The target was exodeoxyribonuclease III from Rhodanobacteraceae.

Target sequence: MKIASWNVNSLKVRLPHLQQWLAEAQPDIVALQETKTVDEKFPVDEIAAMGYRAVFSGQKTYNGVAILARDEPVDAVTDIEGLDDPQRRILAATVGDIRVVNLYVVNGKALGDEKYAYKLHWLAKVRDFLAEEIARHPKLVVLGDFNICRDDRDVYDPVAWGEDIFCSPPERAALQALLDVGLHDSFRLFTEDAGLFSWWDYRQAAFRRNMGLRIDLILISDALKSVATSSIIDKAPRKWEQPSDHAPVALELNL

Starting minibinder sequence: VDYQFFLDYMPKELLERALEGDGDGDVEILQQMLAAINAAAAEHGEEPVSINEVLNFVEQYAQEQ

Co-folded model of the target and the binder:
């Protein structure tokens, strides 16, 4: 079984890239972030022509999340208790016996910004939700764009970046609190290497220079950790014409 | 070009269409915005921008309204 996550930075702009990548990689489940489309305009027929069923929660202009799967996703959740939040950043659904939670974590803008405080509050409510989800669903996958570098291996210049946005101690503690509910960073099961990234700025030739961050994660419960066989960052789409600034990330499970 | 250049030279009616309904979901509107901003960039001796820079502008503009 292959499970993937991809921040597409507009689904409608990237629809040809999604079609190509799904045909090549053939994931069983793929979570999308930054779909940037309202639910009434979600390209359901185009996605069905690619061989996938979809659940989605979107808004115009920014944000938006979707789960695509070969099998129909059921028991969708778009809102979590205690977080009365109009931003479309969370989607949970069940595919077969796998519970999938797709996150587009708040960017936070900068330290001291009101969006940074909102990021930390939002993450605390997500942690509480995941504690309940893992209690009900032994096979849990929590994936998406976390907008946090877990440690200095995930940053191209950790000295220059310091404790700035994505790397601040409060953000890293918030990510650790998600892991502490019983989840594992699946990529780190297979490599300790620094310099492996999932995002590069469009500016300053950052992709060619490997000036990136690892902010796209697939977190897995104990039941899935025991059957995980590989984890990759697929940089091929980042080389395409007018690409997303994120690469897809994928996990193989022996199920 | 920077955010202020987009503010100064993006046709207001295209920007309004991009923000109304599902206008940012219409690739045609984004292409019209790209053509308009690149025409202005050429007139001012600036390098052309990509569709991704137009997307980033629309997102930032919407958040600041």
């Amino acid at each position: 079984m292959k499970i993937a996550s991809w921040n597409v930075n507009s689904l409608k702009v990237r629809l040809p890239h999604l079609q190509q990548w799904l045909a090549e990689a053939q994931p069983d489940i793929v979570a999308l972030q930054e779909t940037k489309t309202v639910d009434e305009k979600f390209p359901v027929d185009e996605i069905a022509a690619m061989g996938y069923r979809a659940v989605f929660s979107g808004q115009k202009t920014y944000n938006g999340v979707a789960i695509l799967a070969r099998d129909e996703p059921v028991d969708a959740v778009t809102d979590i208790e205690g977080l009365d939040d109009p931003q479309r950043r969370i989607l949970a659904a069940t595919v077969g016996d796998i519970r999938v939670v797709n996150l587009y974590v708040v960017n936070g803008k900068a330290l001291g910004d009101e969006k940074y405080a909102y990021k930390l509050h939002w993450l605390a409510k997500v942690r509480d939700f995941l504690a309940e989800e893992i209690a009900r669903h032994p096979k849990l996958v929590v994936l998406g764009d976390f907008n946090i570098c877990r440690d200095d291996r995930d940053v191209y210049d950790p000295v220059a970046w310091g404790e700035d946005i994505f790397c601040s101690p409060p953000e890293r503690a918030a990510l650790q609190a998600l892991l502490d509910v019983g989840l594992h960073d699946s990529f780190r099961l297979f490599t300790e290497d620094a310099g492996l990234f999932s995002w590069w700025d469009y500016r300053q030739a950052a992709f060619r220079r490997n000036m990136g961050l690892r902010i796209d994660l697939i977190l897995i419960s104990d039941a899935l950790k025991s059957v995980a066989t590989s984890s990759i960052i697929d940089k091929a789409p980042r080389k395409w014409e007018q690409p997303s600034d994120h690469a897809p990330v994928a996990l193989e499970l022996n199920l | 070009v920077d955010y202020q250049f987009f503010l100064d030279y993006m046709p207001k009616e295209l920007l309004e269409r991009a923000l109304e309904g599902d206008g940012d979901g219409d690739v045609e509107i984004l292409q019209q915005m790209l053509a308009a901003i690149n025409a202005a960039a050429a007139e001012h001796g600036e390098e052309p921008v990509s569709i991704n820079e137009v997307l980033n502008f629309v997102e930032q503009y919407a958040q600041e309204q």

Every structure and every verdict on binding here came from computation, not from experiment.

The first mutant combined A18L, G21W and E59L in the binder, and it ranked far worse than the starting design. A18 had made no lasting contact, and G21 had only grazed the target's K60. E59, in helix 4, had formed a salt bridge with the target's K36 and rested against its Y62, though close to the like-charged E34. The mutant could not be placed reliably on the target. Leucine cannot keep that salt bridge, and tryptophan may have crowded the glycine's loop.

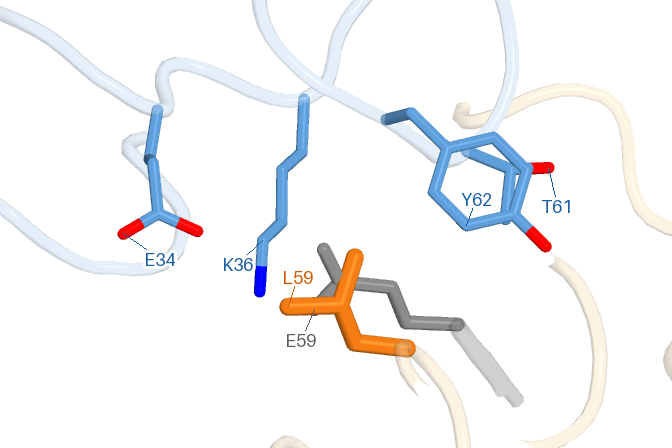
E59L is shown with target residues E34, K36, T61 and Y62, with the old side chain gray, the new one orange and the target's residues blue. Only one of the repeated predictions is pictured each time, with dashes for its possible hydrogen bonds; the text counts only contacts that most of the models share.

D24E with I51R was predicted to be very harmful. The binder's loop residue D24 had hydrogen-bonded to the target's T61, while I51 in helix 4 had nestled against the target's V13 and Q242. No dependable binding mode emerged. Arginine plausibly suited neither the nonpolar valine nor a surface already rich in positive charge.

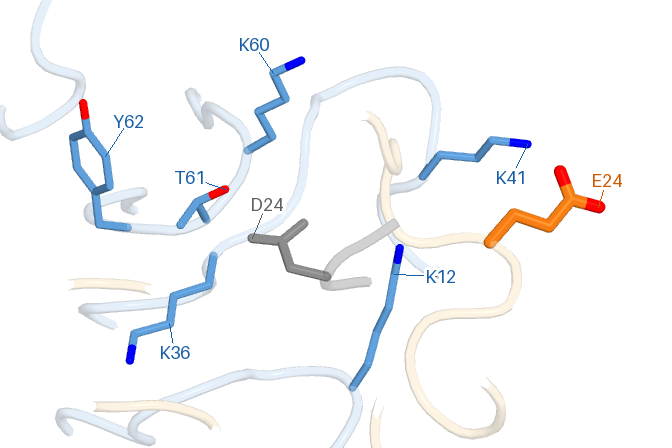
D24E, laid onto the earlier design's pose, is shown with target residues K12, K36, K41, K60, T61 and Y62.

Paired instead with N52D, D24E again ranked worse, though less severely. The longer E24 lost the hydrogen bonds to the target's T61 and only brushed its K41. In helix 4, N52 had hydrogen-bonded to the target's R14, Y202 and P243 backbone. D52 kept Y202, reached N9 and formed a salt bridge with R14, but lost P243, probably because aspartate cannot donate a hydrogen bond to a backbone carbonyl. Either loss could have outweighed the gains.

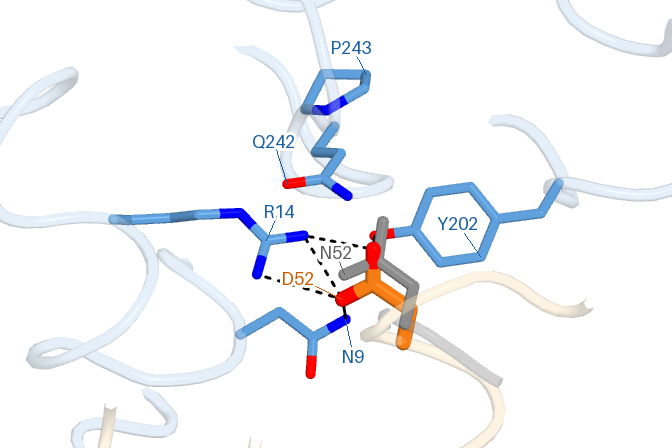
N52D is shown with target residues N9, R14, Y202, Q242 and P243.

The calculation strongly disfavored L19Y with N52V and left the binder's position uncertain. L19, in helix 2, had bonded to the target's K60 through its backbone, which tyrosine could in principle also do. Valine, however, has no polar group to replace the side-chain hydrogen bonds of N52.

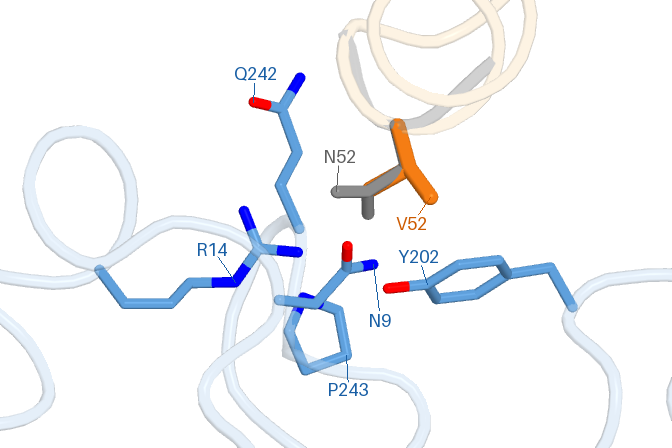
N52V, laid onto the earlier design's pose, is shown with target residues N9, R14, Y202, Q242 and P243.

G21N with N52V also ranked far worse, again without a credible model of the complex. The binder's G21 had had little contact to lose, although its flexibility may have mattered. Valine was common to this mutant and the previous one, which pointed toward the loss of N52's hydrogen bonds without proving it.

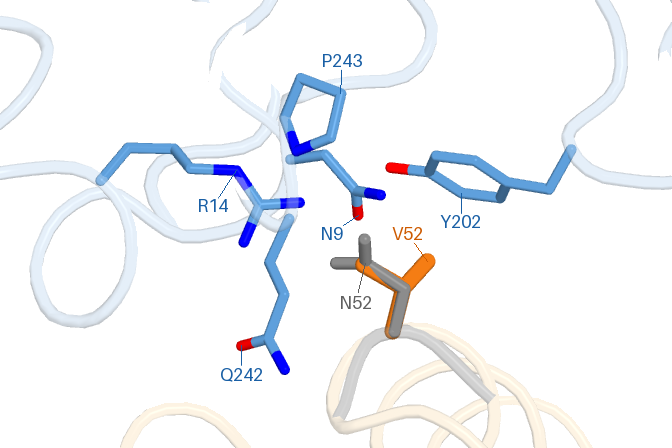
N52V from this mutant, laid onto the earlier design's pose, is shown with target residues N9, R14, Y202, Q242 and P243.

A18K and E59F together were predicted to destabilize the complex severely, and no trustworthy arrangement was found. Phenylalanine removed the binder's salt bridge to the target's K36 and offered a bulky ring to a largely polar site. Lysine at the previously idle position 18 may have been repelled by the target's K60.

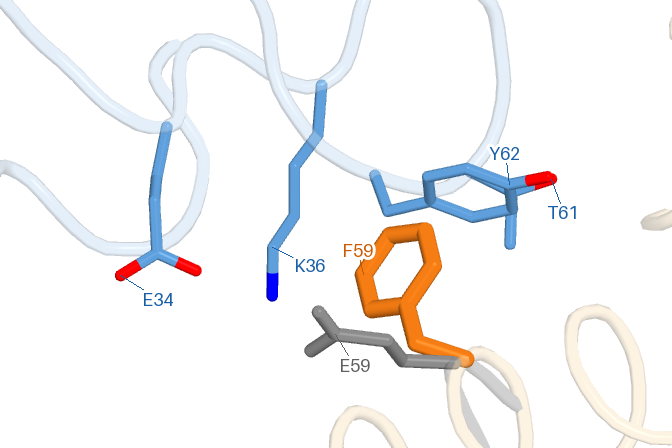
E59F, laid onto the earlier design's pose, is shown with target residues E34, K36, T61 and Y62.

The triple mutant D24L, N56Q and E59P ranked far worse. L24 still touched the target's T61 but could not make aspartate's hydrogen bonds, and Q56, like N56, only skimmed the target's Y202. P59 lay against the target's T61 and Y62, with a backbone hydrogen bond to the latter, but gave up the K36 salt bridge. Proline may also have distorted helix 4.

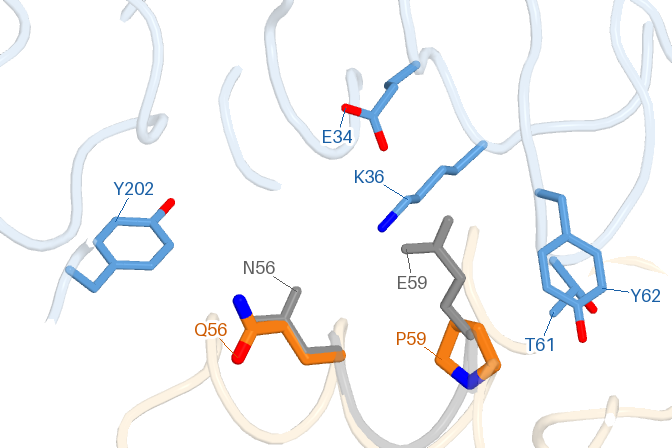
E59P and N56Q are shown with target residues E34, K36, T61, Y62 and Y202.

I51M with L55A was heavily disfavored by the calculation. These neighbors on helix 4 had both leaned on the target's V13, with I51 also meeting Q242 and L55 meeting S10. The mutant had no well-defined position on the target. A flexible methionine and a much smaller alanine probably made a poorer nonpolar surface.

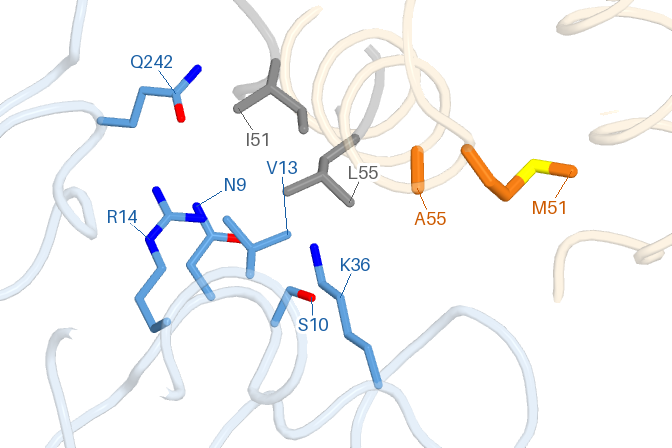
L55A and I51M are shown with target residues N9, S10, V13, R14, K36 and Q242.

A18I with N56D was predicted to be helpful, and this mutant replaced the starting sequence as the best design so far. Unlike A18, I18 made a backbone hydrogen bond to the target's K60, while D56 remained at the fringe of Y202. The binder's G21 and G23 gained backbone bonds to the target's K60 and K12, respectively, and L19 lost its bond to K60. D24 gave up its hydrogen bonds to T61 and settled against K41. The gain may have come from a reseated loop or from extra negative charge near a basic surface.

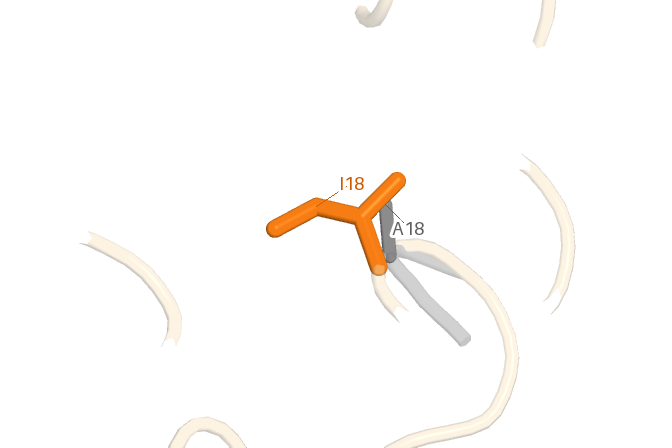
A18I is shown with no target residue close enough to be drawn.

Adding E20D and N52H to that design was predicted to be very harmful. The binder's E20 had been only marginally in contact with the target's K60, whereas N52 had been closely engaged with R14, Y202 and P243. The complex could no longer be modelled with confidence. Histidine can form hydrogen bonds, but its ring may not have matched the geometry of the small amide.

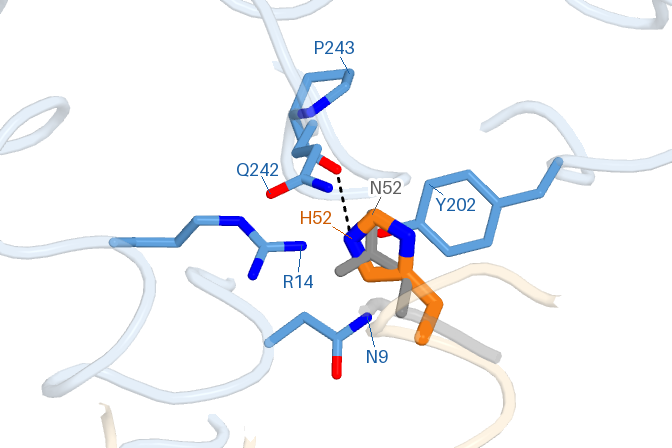
N52H is shown with target residues N9, R14, Y202, Q242 and P243.

D22G with E59Q ranked far below the best design so far. Q59 traded the salt bridge to the target's K36 for a hydrogen bond, escaped the repulsion from E34, and engaged T61 and Y62. G22 lost aspartate's salt bridge to the target's K41. The binder's I18 and G21 also let go of K60, and D24 of K41. A loosened loop seemed the likelier cause, though neither mutation was tested alone.

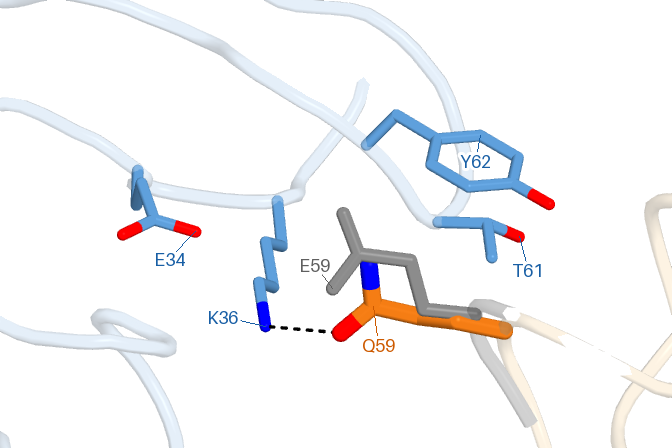
E59Q is shown with target residues E34, K36, T61 and Y62.

G21W with L55Y was predicted to destabilize the complex greatly, leaving no reliable fit. The binder's G21 had been bonded through its backbone to the target's K60, and L55 had sat against S10. Both replacements were large aromatics, which may have been too bulky for such close approaches.

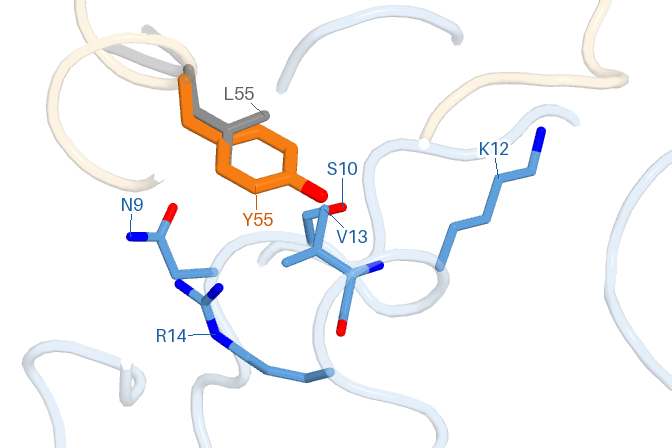
L55Y, laid onto the earlier design's pose, is shown with target residues N9, S10, K12, V13 and R14.

The calculation favored G25D with L30Y, making this mutant the best design so far. Neither residue's own contacts explained why. Loop position 25 still had no lasting partner, and Y30 in helix 3 added only a light touch on the target's T61 to the one L30 had made on V13. Elsewhere, the binder's L55 met the target's N9, V58 met T61, and Q63 hydrogen-bonded to K115, while D22 lost its salt bridge to K41. Helix 4 may have settled more closely.

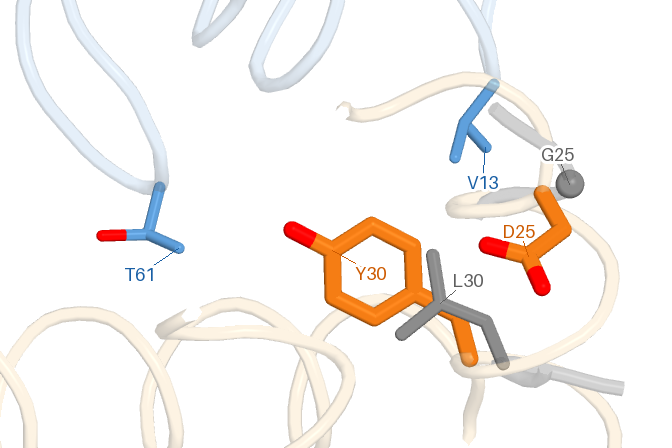
L30Y and G25D are shown with target residues V13 and T61.

D26G with N52M, made on that background, ranked far worse, and its placement was unresolved. Glycine removed a salt bridge from helix 3 to the target's K60 and may have weakened the helix. Methionine could not reproduce the side-chain hydrogen bonds that N52 had made to the target's R14 and P243 backbone.

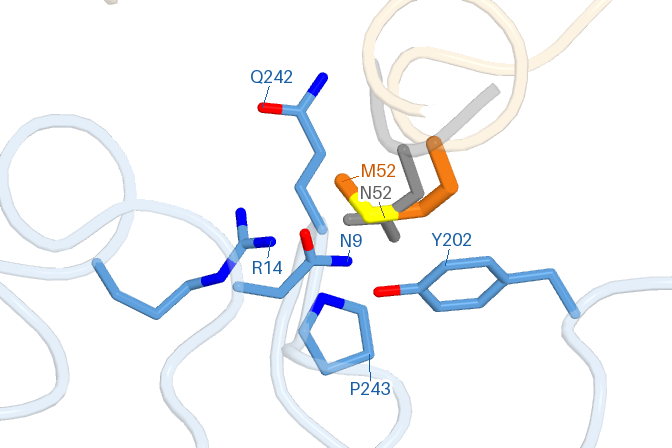
N52M is shown with target residues N9, R14, Y202, Q242 and P243.

Y9H, I18M and E59S together were predicted to stabilize the complex and were carried forward. Position 9, in helix 1, had no lasting target contact before or after. M18 kept the backbone bond to the target's K60 and also rested on T61. S59 gave up glutamate's salt bridge and Y62 contact, but hydrogen-bonded to the target's K36 and T61 backbone without placing a negative charge beside E34. The binder's Q63 lost its bond to K115. Serine's small polar side chain plausibly suited the site, though methionine may have contributed as much.

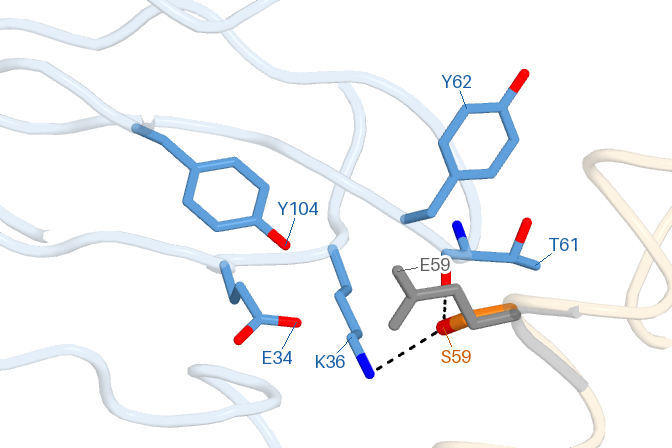
E59S is shown with target residues E34, K36, T61, Y62 and Y104.

That mutant was the best design overall. It carried Y9H, A18M, G25D, L30Y, N56D and E59S, ranked far better than the start, and had a confidently predicted interface.

Final sequence: VDYQFFLDHMPKELLERMLEGDGDDDVEIYQQMLAAINAAAAEHGEEPVSINEVLDFVSQYAQEQ

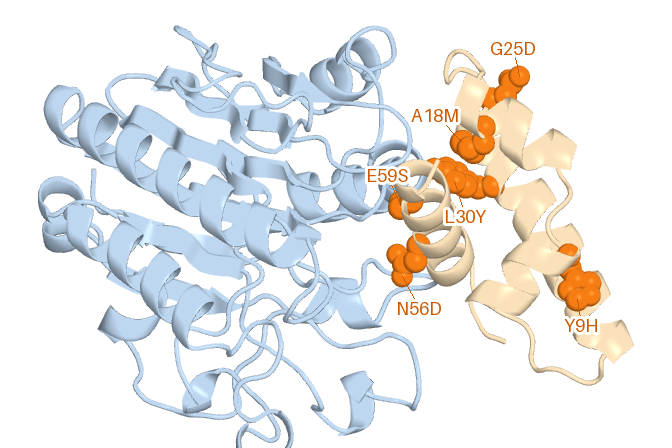
The whole final complex is shown with the target pale blue, the binder pale orange and the side chains that differ from the start as orange spheres.

The predictions favored a binder whose helix 4 carried much of the interface, although no mutation was tested alone. They favored asparagine at 52, hydrogen-bonded to the target's R14 and P243 backbone and lying against Y202, which the binder's E53 and D56 also engaged. Aliphatic I51 and L55 met the target's Q242, N9 and S10, while V27 and Y30 from helix 3 covered V13. At 59, the favored design had a small, neutral hydrogen-bonding residue facing the target's K36 and T61, with the binder's V58 on T61 and its A62 and Q63 on Y62.

The other favored feature was an acidic, glycine-rich stretch facing the target's lysines. The binder's D22 and D24 met K41, D26 paired with K60, and the backbones of M18, G21 and G23 bonded to K60 or K12. Disfavored mutants included all those that replaced N52, I51, L55 or G21, altered D22, D24 or D26, or put leucine, phenylalanine or proline at 59. On these predictions, such changes were the ones to avoid, along with added positive charge toward this basic surface.